# Substitutions in a minibinder against a Bacteroidota shikimate kinase

The starting design is a 66-residue minibinder that lays five strands, adjoining loops and a helix against shikimate kinase from Bacteroidota. All structures and outcomes here are model predictions, and experiments might show something different.

Target sequence: MIVVLMGYMGSGKSTIGKELATVLNYDFLDLDDYISDKENASISNLFKTKGEIYFRKKETEYLKELTNSSENLVLALGGGTPCYSNNIDLLIRNENVELFYLKLSIPLLTKRLFSAREKRPLISHLNTEEQLMEFIGKHLFERVQYYNQAEYTIDTDHKSKQDVLEIILTYLI

Starting design: QELYRLSENLLYASIEHDGEPFFFLYDKKSKELYIMFQDNFIPVEEAIEEYKKMYEELFFDLYNSQ

Modelled complex:
Amino acid sequence: MIVVLMGYMGSGKSTIGKELATVLNYDFLDLDDYISDKENASISNLFKTKGEIYFRKKETEYLKELTNSSENLVLALGGGTPCYSNNIDLLIRNENVELFYLKLSIPLLTKRLFSAREKRPLISHLNTEEQLMEFIGKHLFERVQYYNQAEYTIDTDHKSKQDVLEIILTYLI
Amino acid sequence: QELYRLSENLLYASIEHDGEPFFFLYDKKSKELYIMFQDNFIPVEEAIEEYKKMYEELFFDLYNSQ
């Protein structure tokens, strides 16, 4: 069984995914880390040396590889992965994939991302929480049509990691 | 396709091209164009030359149509 987690940046995909994999005794992978390891280059360097079309082709190739060859895996996607190259259809049509949208409200996403903006230098152009919230709202609006295609939507607002894990485990059993 | 102002000098654009979404940030003061790639804004100047021209055309065609 392949458990795939998608959602906006700051929704807790990797944090929840690692803990879920521990509870299930599954491997955990982040797709962007997997691509970087396989290509022996950072995501940024791939953009600068091979370009976005090459990256999108590899993203789909490795997504297929991971969802077809691994029996027991928790896979966290990049926030944009479902939105490109019909990757969402690939995930929905795979009977071995359980697809989860980790949903966090725009105010809480804004709070998390604003607190961590020092680790994301280009977000520093958005100097106030209001500006960041407006950006997140517009950007998420474009992506939500893909996220809402998940088999399961987990509302994570004001829930502990353990609460979220218990809800996910309920759907898997 | 949408273009909107985030601040006095900062614009955000959402553009669909060949069925794929593209997201830009433009700083009008510095005249720096950024493209979103894997949830980071990267200067378009750092892109491969063929893609740089495509990104500039996508954004400035919209920007100049306002």

Binder F37 sits among target I43, F47, E52 and F55, while binder I35, I42, A47 and Y55 also gather around target F47. In the loop after strand 4, binder Q38 hydrogen-bonds to target D32 and R56, and binder D39 forms a salt bridge with target R143. Binder Y4, L6, Y12, S14, F23, M36 and F41 cover a helical surface comprising target E134, F135, K138, H139 and E142.

Each design derives from the best one so far, called the template, and is compared with it.

## M36L+Y55H

Modelled with the target, the M36L+Y55H design is seemingly a far weaker binder. In the template, binder M36 on strand 4 lies against target F135 and H139, while Y55 in the binder's helix touches target F47 and hydrogen-bonds to target E52. The design cannot be placed reliably, so its contacts are unknown, and this comparison cannot apportion the loss between the substitutions. Neither is kept.

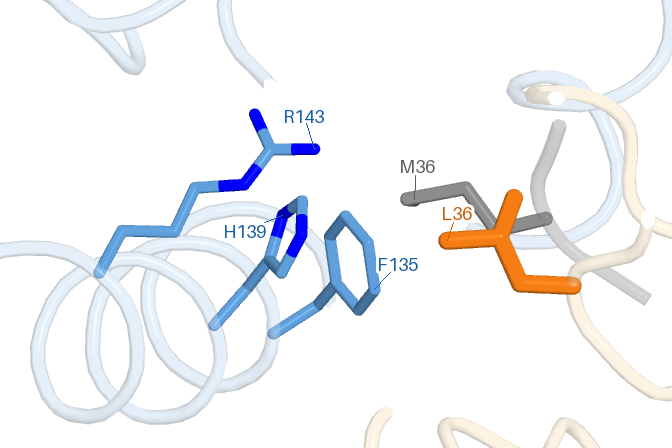
M36L, overlaid on the template's pose, with the old side chain in gray, the new in orange, and target F135, H139 and R143 in blue. In every panel, a dashed line is a polar contact in that particular model; the discussion ignores those that don't recur across predictions.

## R5G

R5G is predicted to be strongly destabilizing for binding. Binder R5, on strand 1, only grazes target E134, yet the glycine design has no dependable binding pose. So slight a contact does not explain the loss; glycine favors strands poorly and may undermine the sheet itself. The template keeps R5.

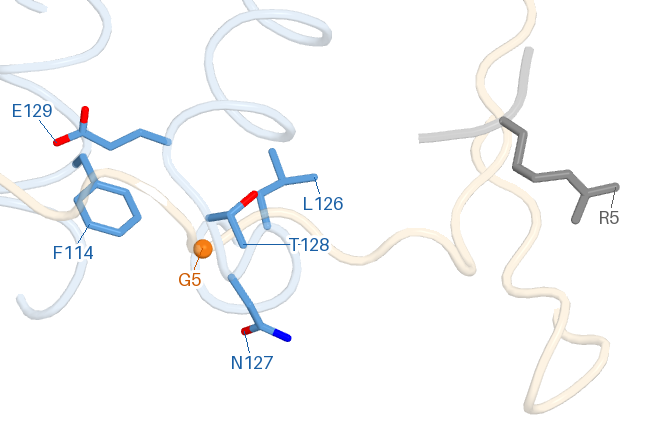
R5G, overlaid on the template's pose, with target F114 and L126 to E129.

## F23Y

Under F23Y, predicted affinity for the target goes up. Binder F23, on strand 3, rests against target H139 and E142. Tyrosine preserves the histidine contact and hydrogen-bonds to the glutamate, as binder S14 now also does, and binder E20 gains a bond to target S85. A hydroxyl plausibly suits the carboxylate better than a bare ring. This design becomes the template.

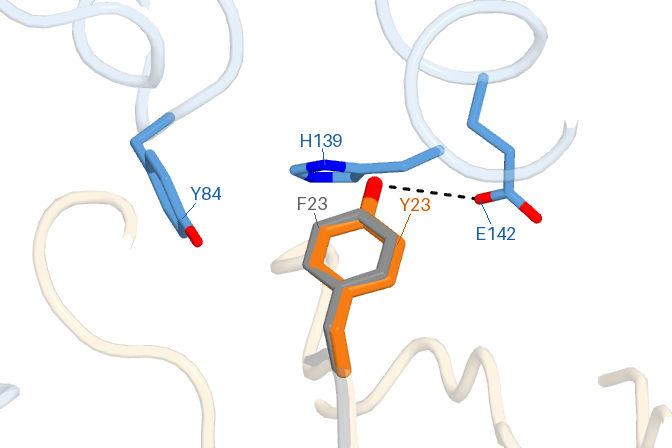
F23Y with target Y84, H139 and E142.

## F22Y+I35V

In terms of computed binding, F22Y+I35V is an improvement over the template. Binder position 22, on strand 3, touches target E52 before and after gaining its hydroxyl, and position 35, on strand 4, still meets target F47 with one carbon fewer. An unfavorable approach of binder E2 to target E142 disappears, but so does a hydrogen bond from the backbone of binder P21 to target Y84. The contacts offer no clear explanation, and neither substitution can be credited alone. Both are carried forward.

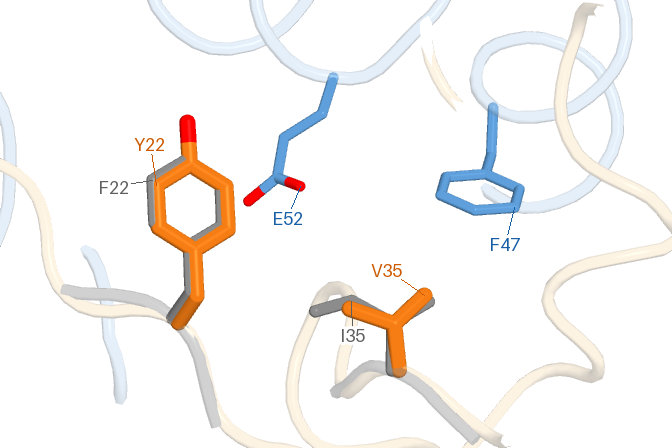
F22Y+I35V with target F47 and E52.

## Y51D

The Y51D design, modelled in the complex, appears to be a stronger binder. In the binder's helix, Y51 lies across target G51, E52 and I53. Aspartate instead hydrogen-bonds to the backbone of target E52, and binder I48 gains contact with target K50 and G51. The benefit could come from the new bond, or from removing a bulky ring so that the neighboring loop settles closer. D51 joins the template.

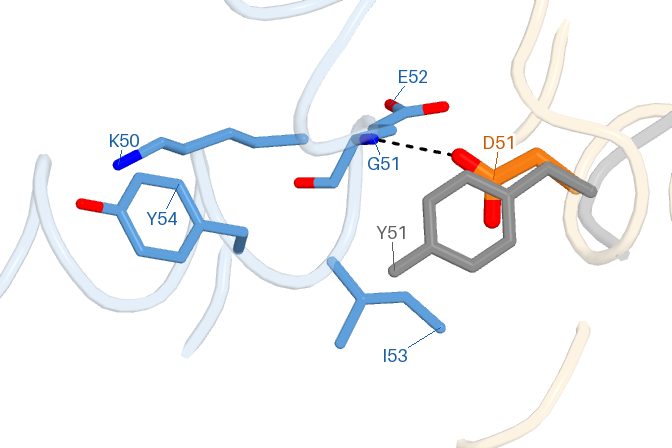
Y51D with target K50 to Y54.

## Y34F

The computed verdict on Y34F is neutral for binding. Binder Y34, on strand 4, touches target H125 and hydrogen-bonds to it, whereas phenylalanine, lacking the hydroxyl, makes no persistent target contact. The interaction with this target loop therefore seems to contribute little. Y34 stays.

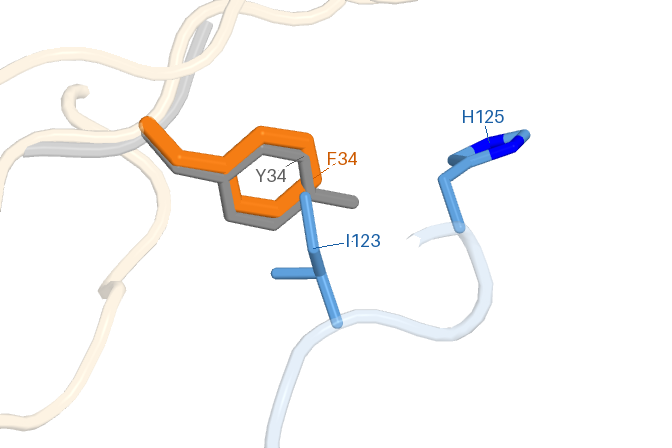
Y34F with target I123 and H125.

## A47I

Under A47I, modelled affinity falls sharply. Binder A47 lies in a loop against target F47, and isoleucine retains that contact. New interactions appear, including a backbone hydrogen bond between binder I48 and target K48, but binder F37 loses target E52 and binder I48 loses target K50. The branched side chain probably needs more room than is available and shifts its neighbors. The template is unchanged.

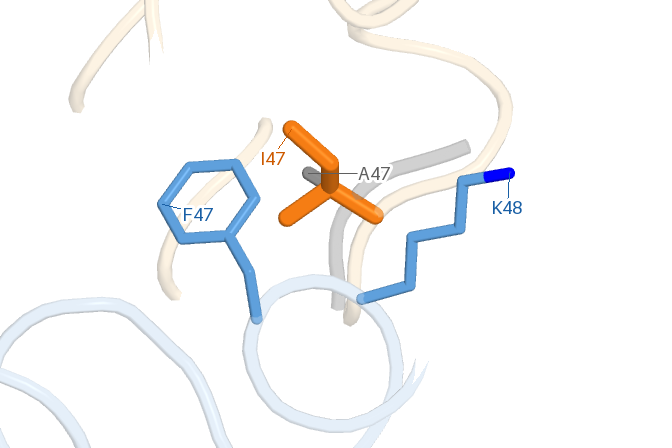
A47I with target F47 and K48.

## Y34S

For predicted binding, Y34S is neither a gain nor a loss. Serine gives up both the ring contact and the hydrogen bond that binder Y34 makes with target H125, and finds no lasting partner. Together with Y34F, this suggests that neither interaction is needed. The substitution is not adopted.

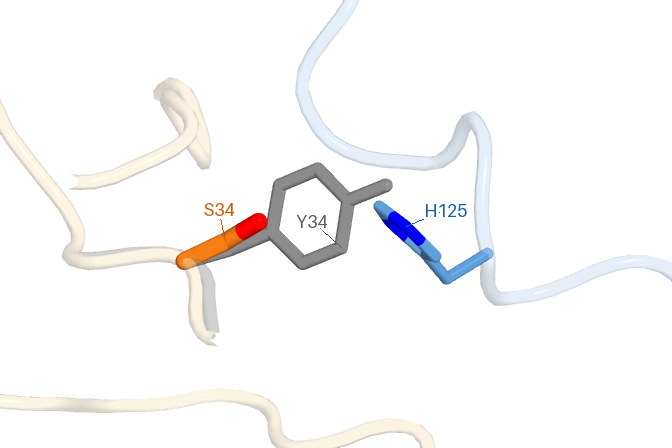
Y34S with target H125.

## A47M

In the modelled complex, A47M seems to make a much weaker binder. Methionine reaches target K48 as well as F47, and binder Q38 gains a hydrogen bond to target E59. As with isoleucine, however, binder F37 parts from target E52 and binder I48 from target K50. Flexible and branched side chains both fare badly, which points to size as the difficulty. The binder keeps A47.

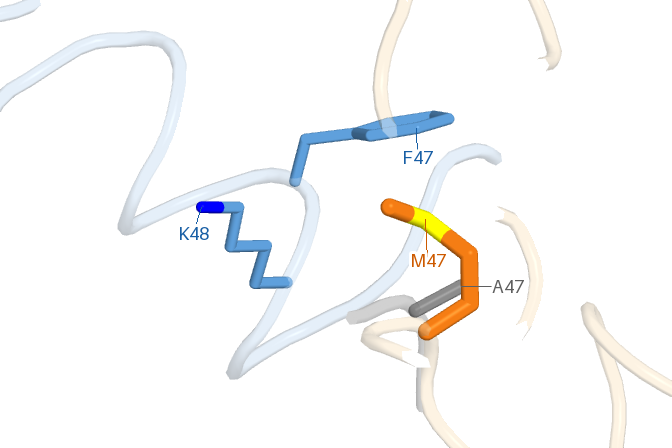
A47M with target F47 and K48.

## D51N

D51N is expected to be neutral for binding. Asparagine loses the hydrogen bond to the backbone of target E52 and only brushes target G51, E52 and I53, while binder Y22 and M54 pick up contacts with target E52 and I53, respectively. Unless these compensate, the earlier gain at this position probably owes more to removing tyrosine than to aspartate's charge or bond. D51 remains.

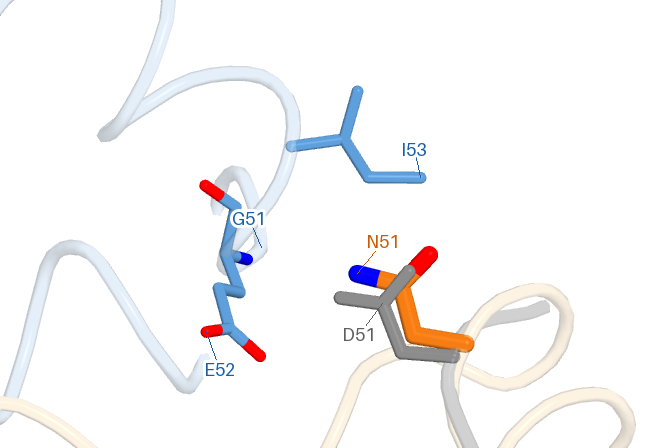
D51N with target G51, E52 and I53.

## I42K

Under I42K, computed affinity holds steady. Binder I42, on strand 5, leans on target F47. Lysine maintains that contact and also touches and hydrogen-bonds to target S44. Its aliphatic stem can presumably stand in for isoleucine, while the added bond may gain little in competition with water. The template retains I42.

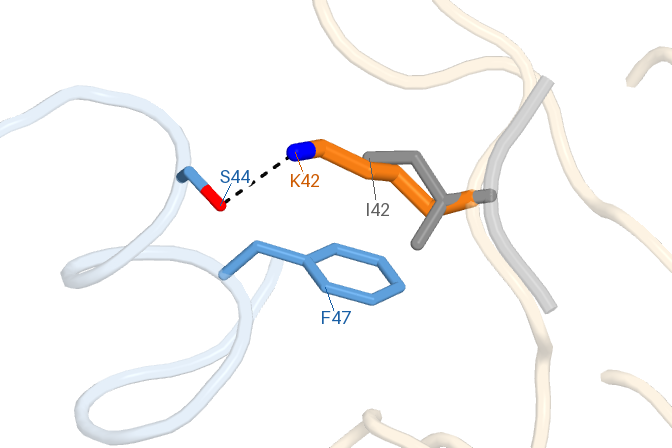
I42K with target S44 and F47.

## L10W+Y23Q

In terms of modelled binding, L10W+Y23Q is level with the template. On binder strand 2, tryptophan meets target H125 as leucine does. Binder Q23 still touches target H139 but lacks tyrosine's hydrogen bond to target E142, which now bonds to binder Y12. That exchange may preserve the glutamate's polar surroundings, although the effects of the two substitutions cannot be separated. Neither is carried forward.

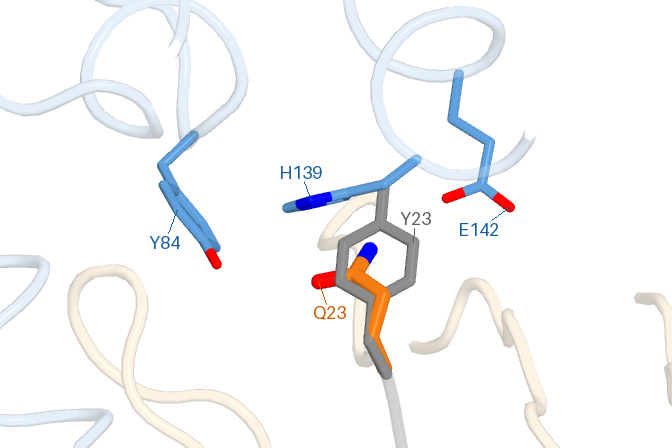
Y23Q with target Y84, H139 and E142.

## Y55I

The Y55I design is modelled as a weaker binder. From the binder's helix, Y55 sets its ring against target F47 and hydrogen-bonds to target E52. The shorter, nonpolar isoleucine sustains neither interaction, so the loss probably reflects the missing reach, the missing hydroxyl, or both. Y55 is retained.

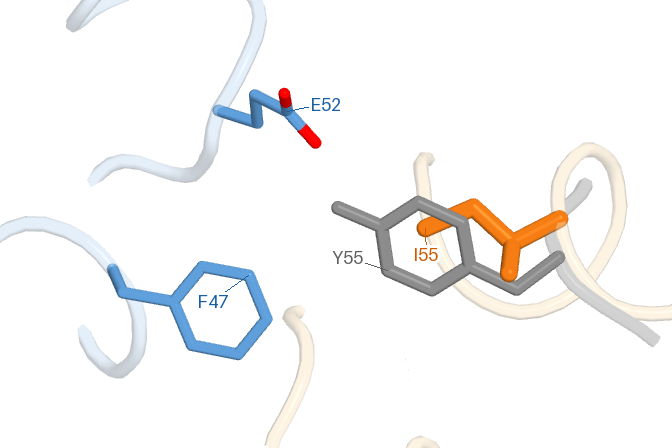
Y55I with target F47 and E52.

## I42V

The prediction for I42V is a neutral effect on binding. Valine is one carbon smaller than isoleucine but still reaches target F47. Taken with I42K, this implies that binder position 42 can supply the contact through quite different side chains. The template stays as it is.

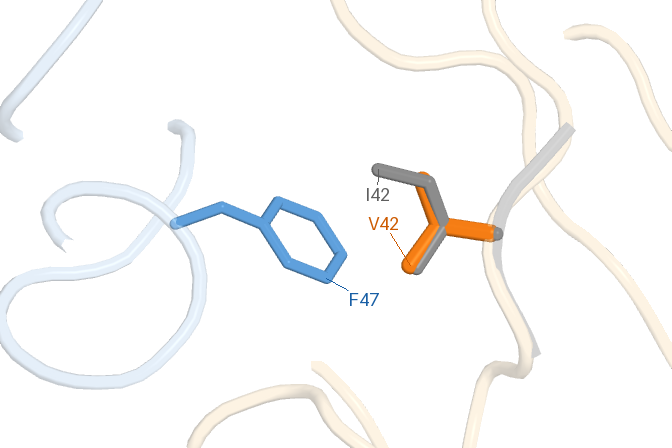
I42V with target F47.

## E50S

With E50S, expected affinity is essentially unchanged. Neither glutamate nor serine at this position in the binder's helix makes a stable contact with the target, which is consistent with the charge being dispensable. E50 stays in the template.

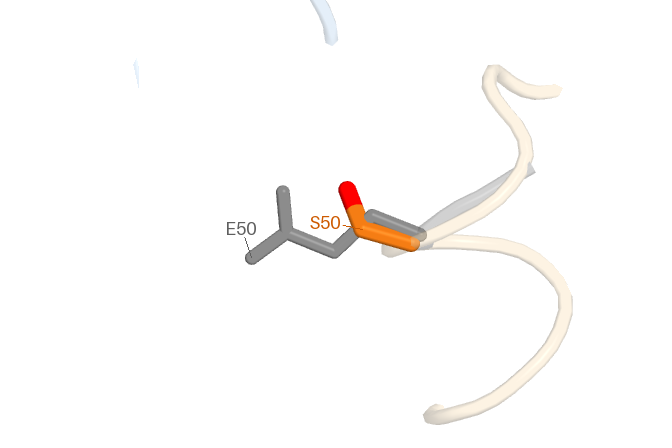
E50S, with no target residue near enough to be drawn.

## M36L

M36L alone neither improves nor impairs predicted binding. Binder M36 contacts target F135 and H139, and the similarly hydrophobic leucine keeps only the histidine. Elsewhere, binder E2 gains a salt bridge to target K138 and binder Y4 a hydrogen bond to target E134, possibly offsetting that loss. This tolerance casts suspicion on Y55H in the earlier pair, although the template has changed since then. M36 is kept.

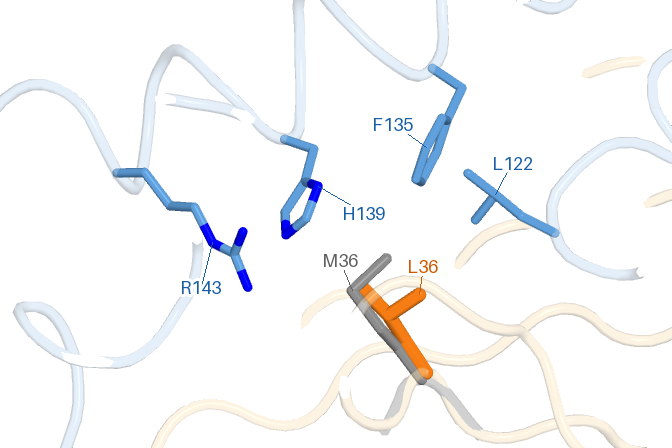
M36L with target L122, F135, H139 and R143.

## Y23N

Modelled against the target, the Y23N design is seemingly no different as a binder. Asparagine loses tyrosine's contact with target H139 but preserves a hydrogen bond to target E142, and binder Y12 adds another. Polar partnership with the glutamate thus appears to matter more than a ring. The template keeps Y23.

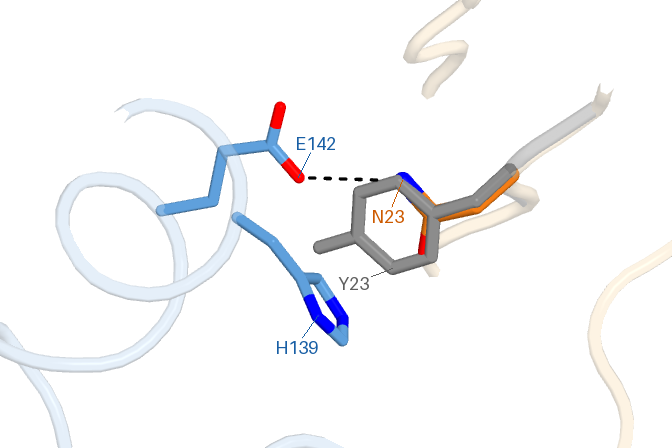
Y23N with target H139 and E142.

## Y23H

Y23H is computed to be neutral for binding. Like tyrosine, histidine lies against target H139 and hydrogen-bonds to target E142, so its smaller polar ring apparently serves the same purpose. It is not carried forward.

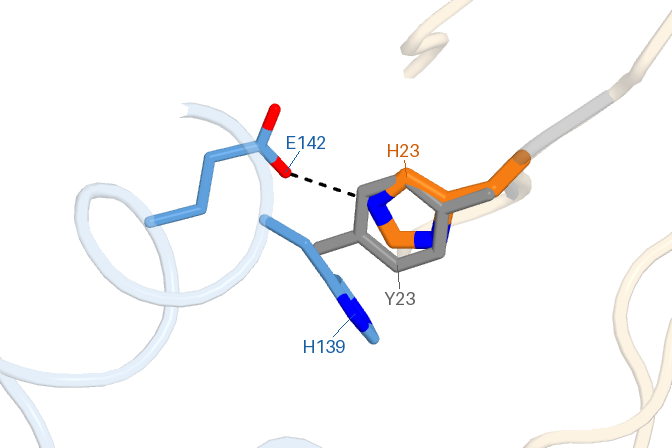
Y23H with target H139 and E142.

## F22Y+F23Y+I35V+Y51D and the target's preferences

The best design of the series carries F22Y+F23Y+I35V+Y51D. Its interface is modelled with confidence, and its predicted binding is far better than that of the starting design.

Final design: QELYRLSENLLYASIEHDGEPYYFLYDKKSKELYVMFQDNFIPVEEAIEEDKKMYEELFFDLYNSQ

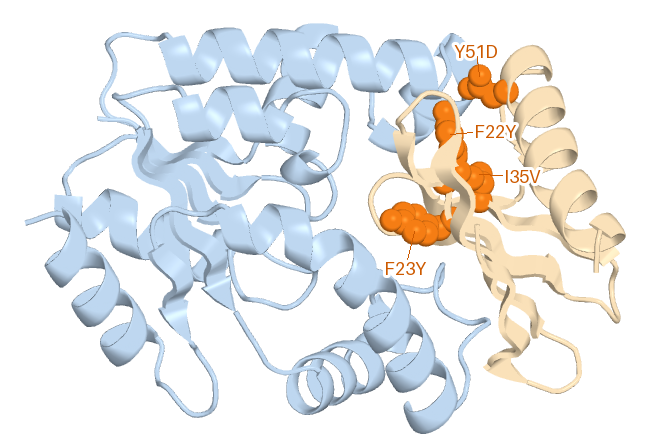
The final complex, with the target in pale blue, the binder in pale orange, and side chains that differ from the start as orange spheres.

The predictions favor a close-fitting hydrophobic cluster around target F47, built from binder V35, F37, I42, A47 and Y55. Within it, binder position 47 does best as the small alanine, and position 55 as tyrosine, which also reaches target E52. Position 42 accepts isoleucine, valine or lysine. Nearby, binder position 51 favors a compact polar residue, aspartate or asparagine, over tyrosine. Binder Y22 and V35 are supported only as a pair.

At target E142, the predictions favor hydrogen-bond donors, with tyrosine, histidine and asparagine serving about equally at binder position 23. Beside it, methionine or leucine at binder position 36 supplies a nonpolar surface for target H139. Binder Q38 and D39 provide polar links to target D32, R56 and R143, but like binder F37 they are never varied, so their importance is inferred from contacts alone. Binder positions 34 and 50 appear permissive.

The changes predicted to be harmful are added bulk at binder position 47, even when it creates new contacts, loss of the tyrosine interactions at position 55, and glycine at position 5, where a strand residue with almost no target contact may nonetheless support the fold.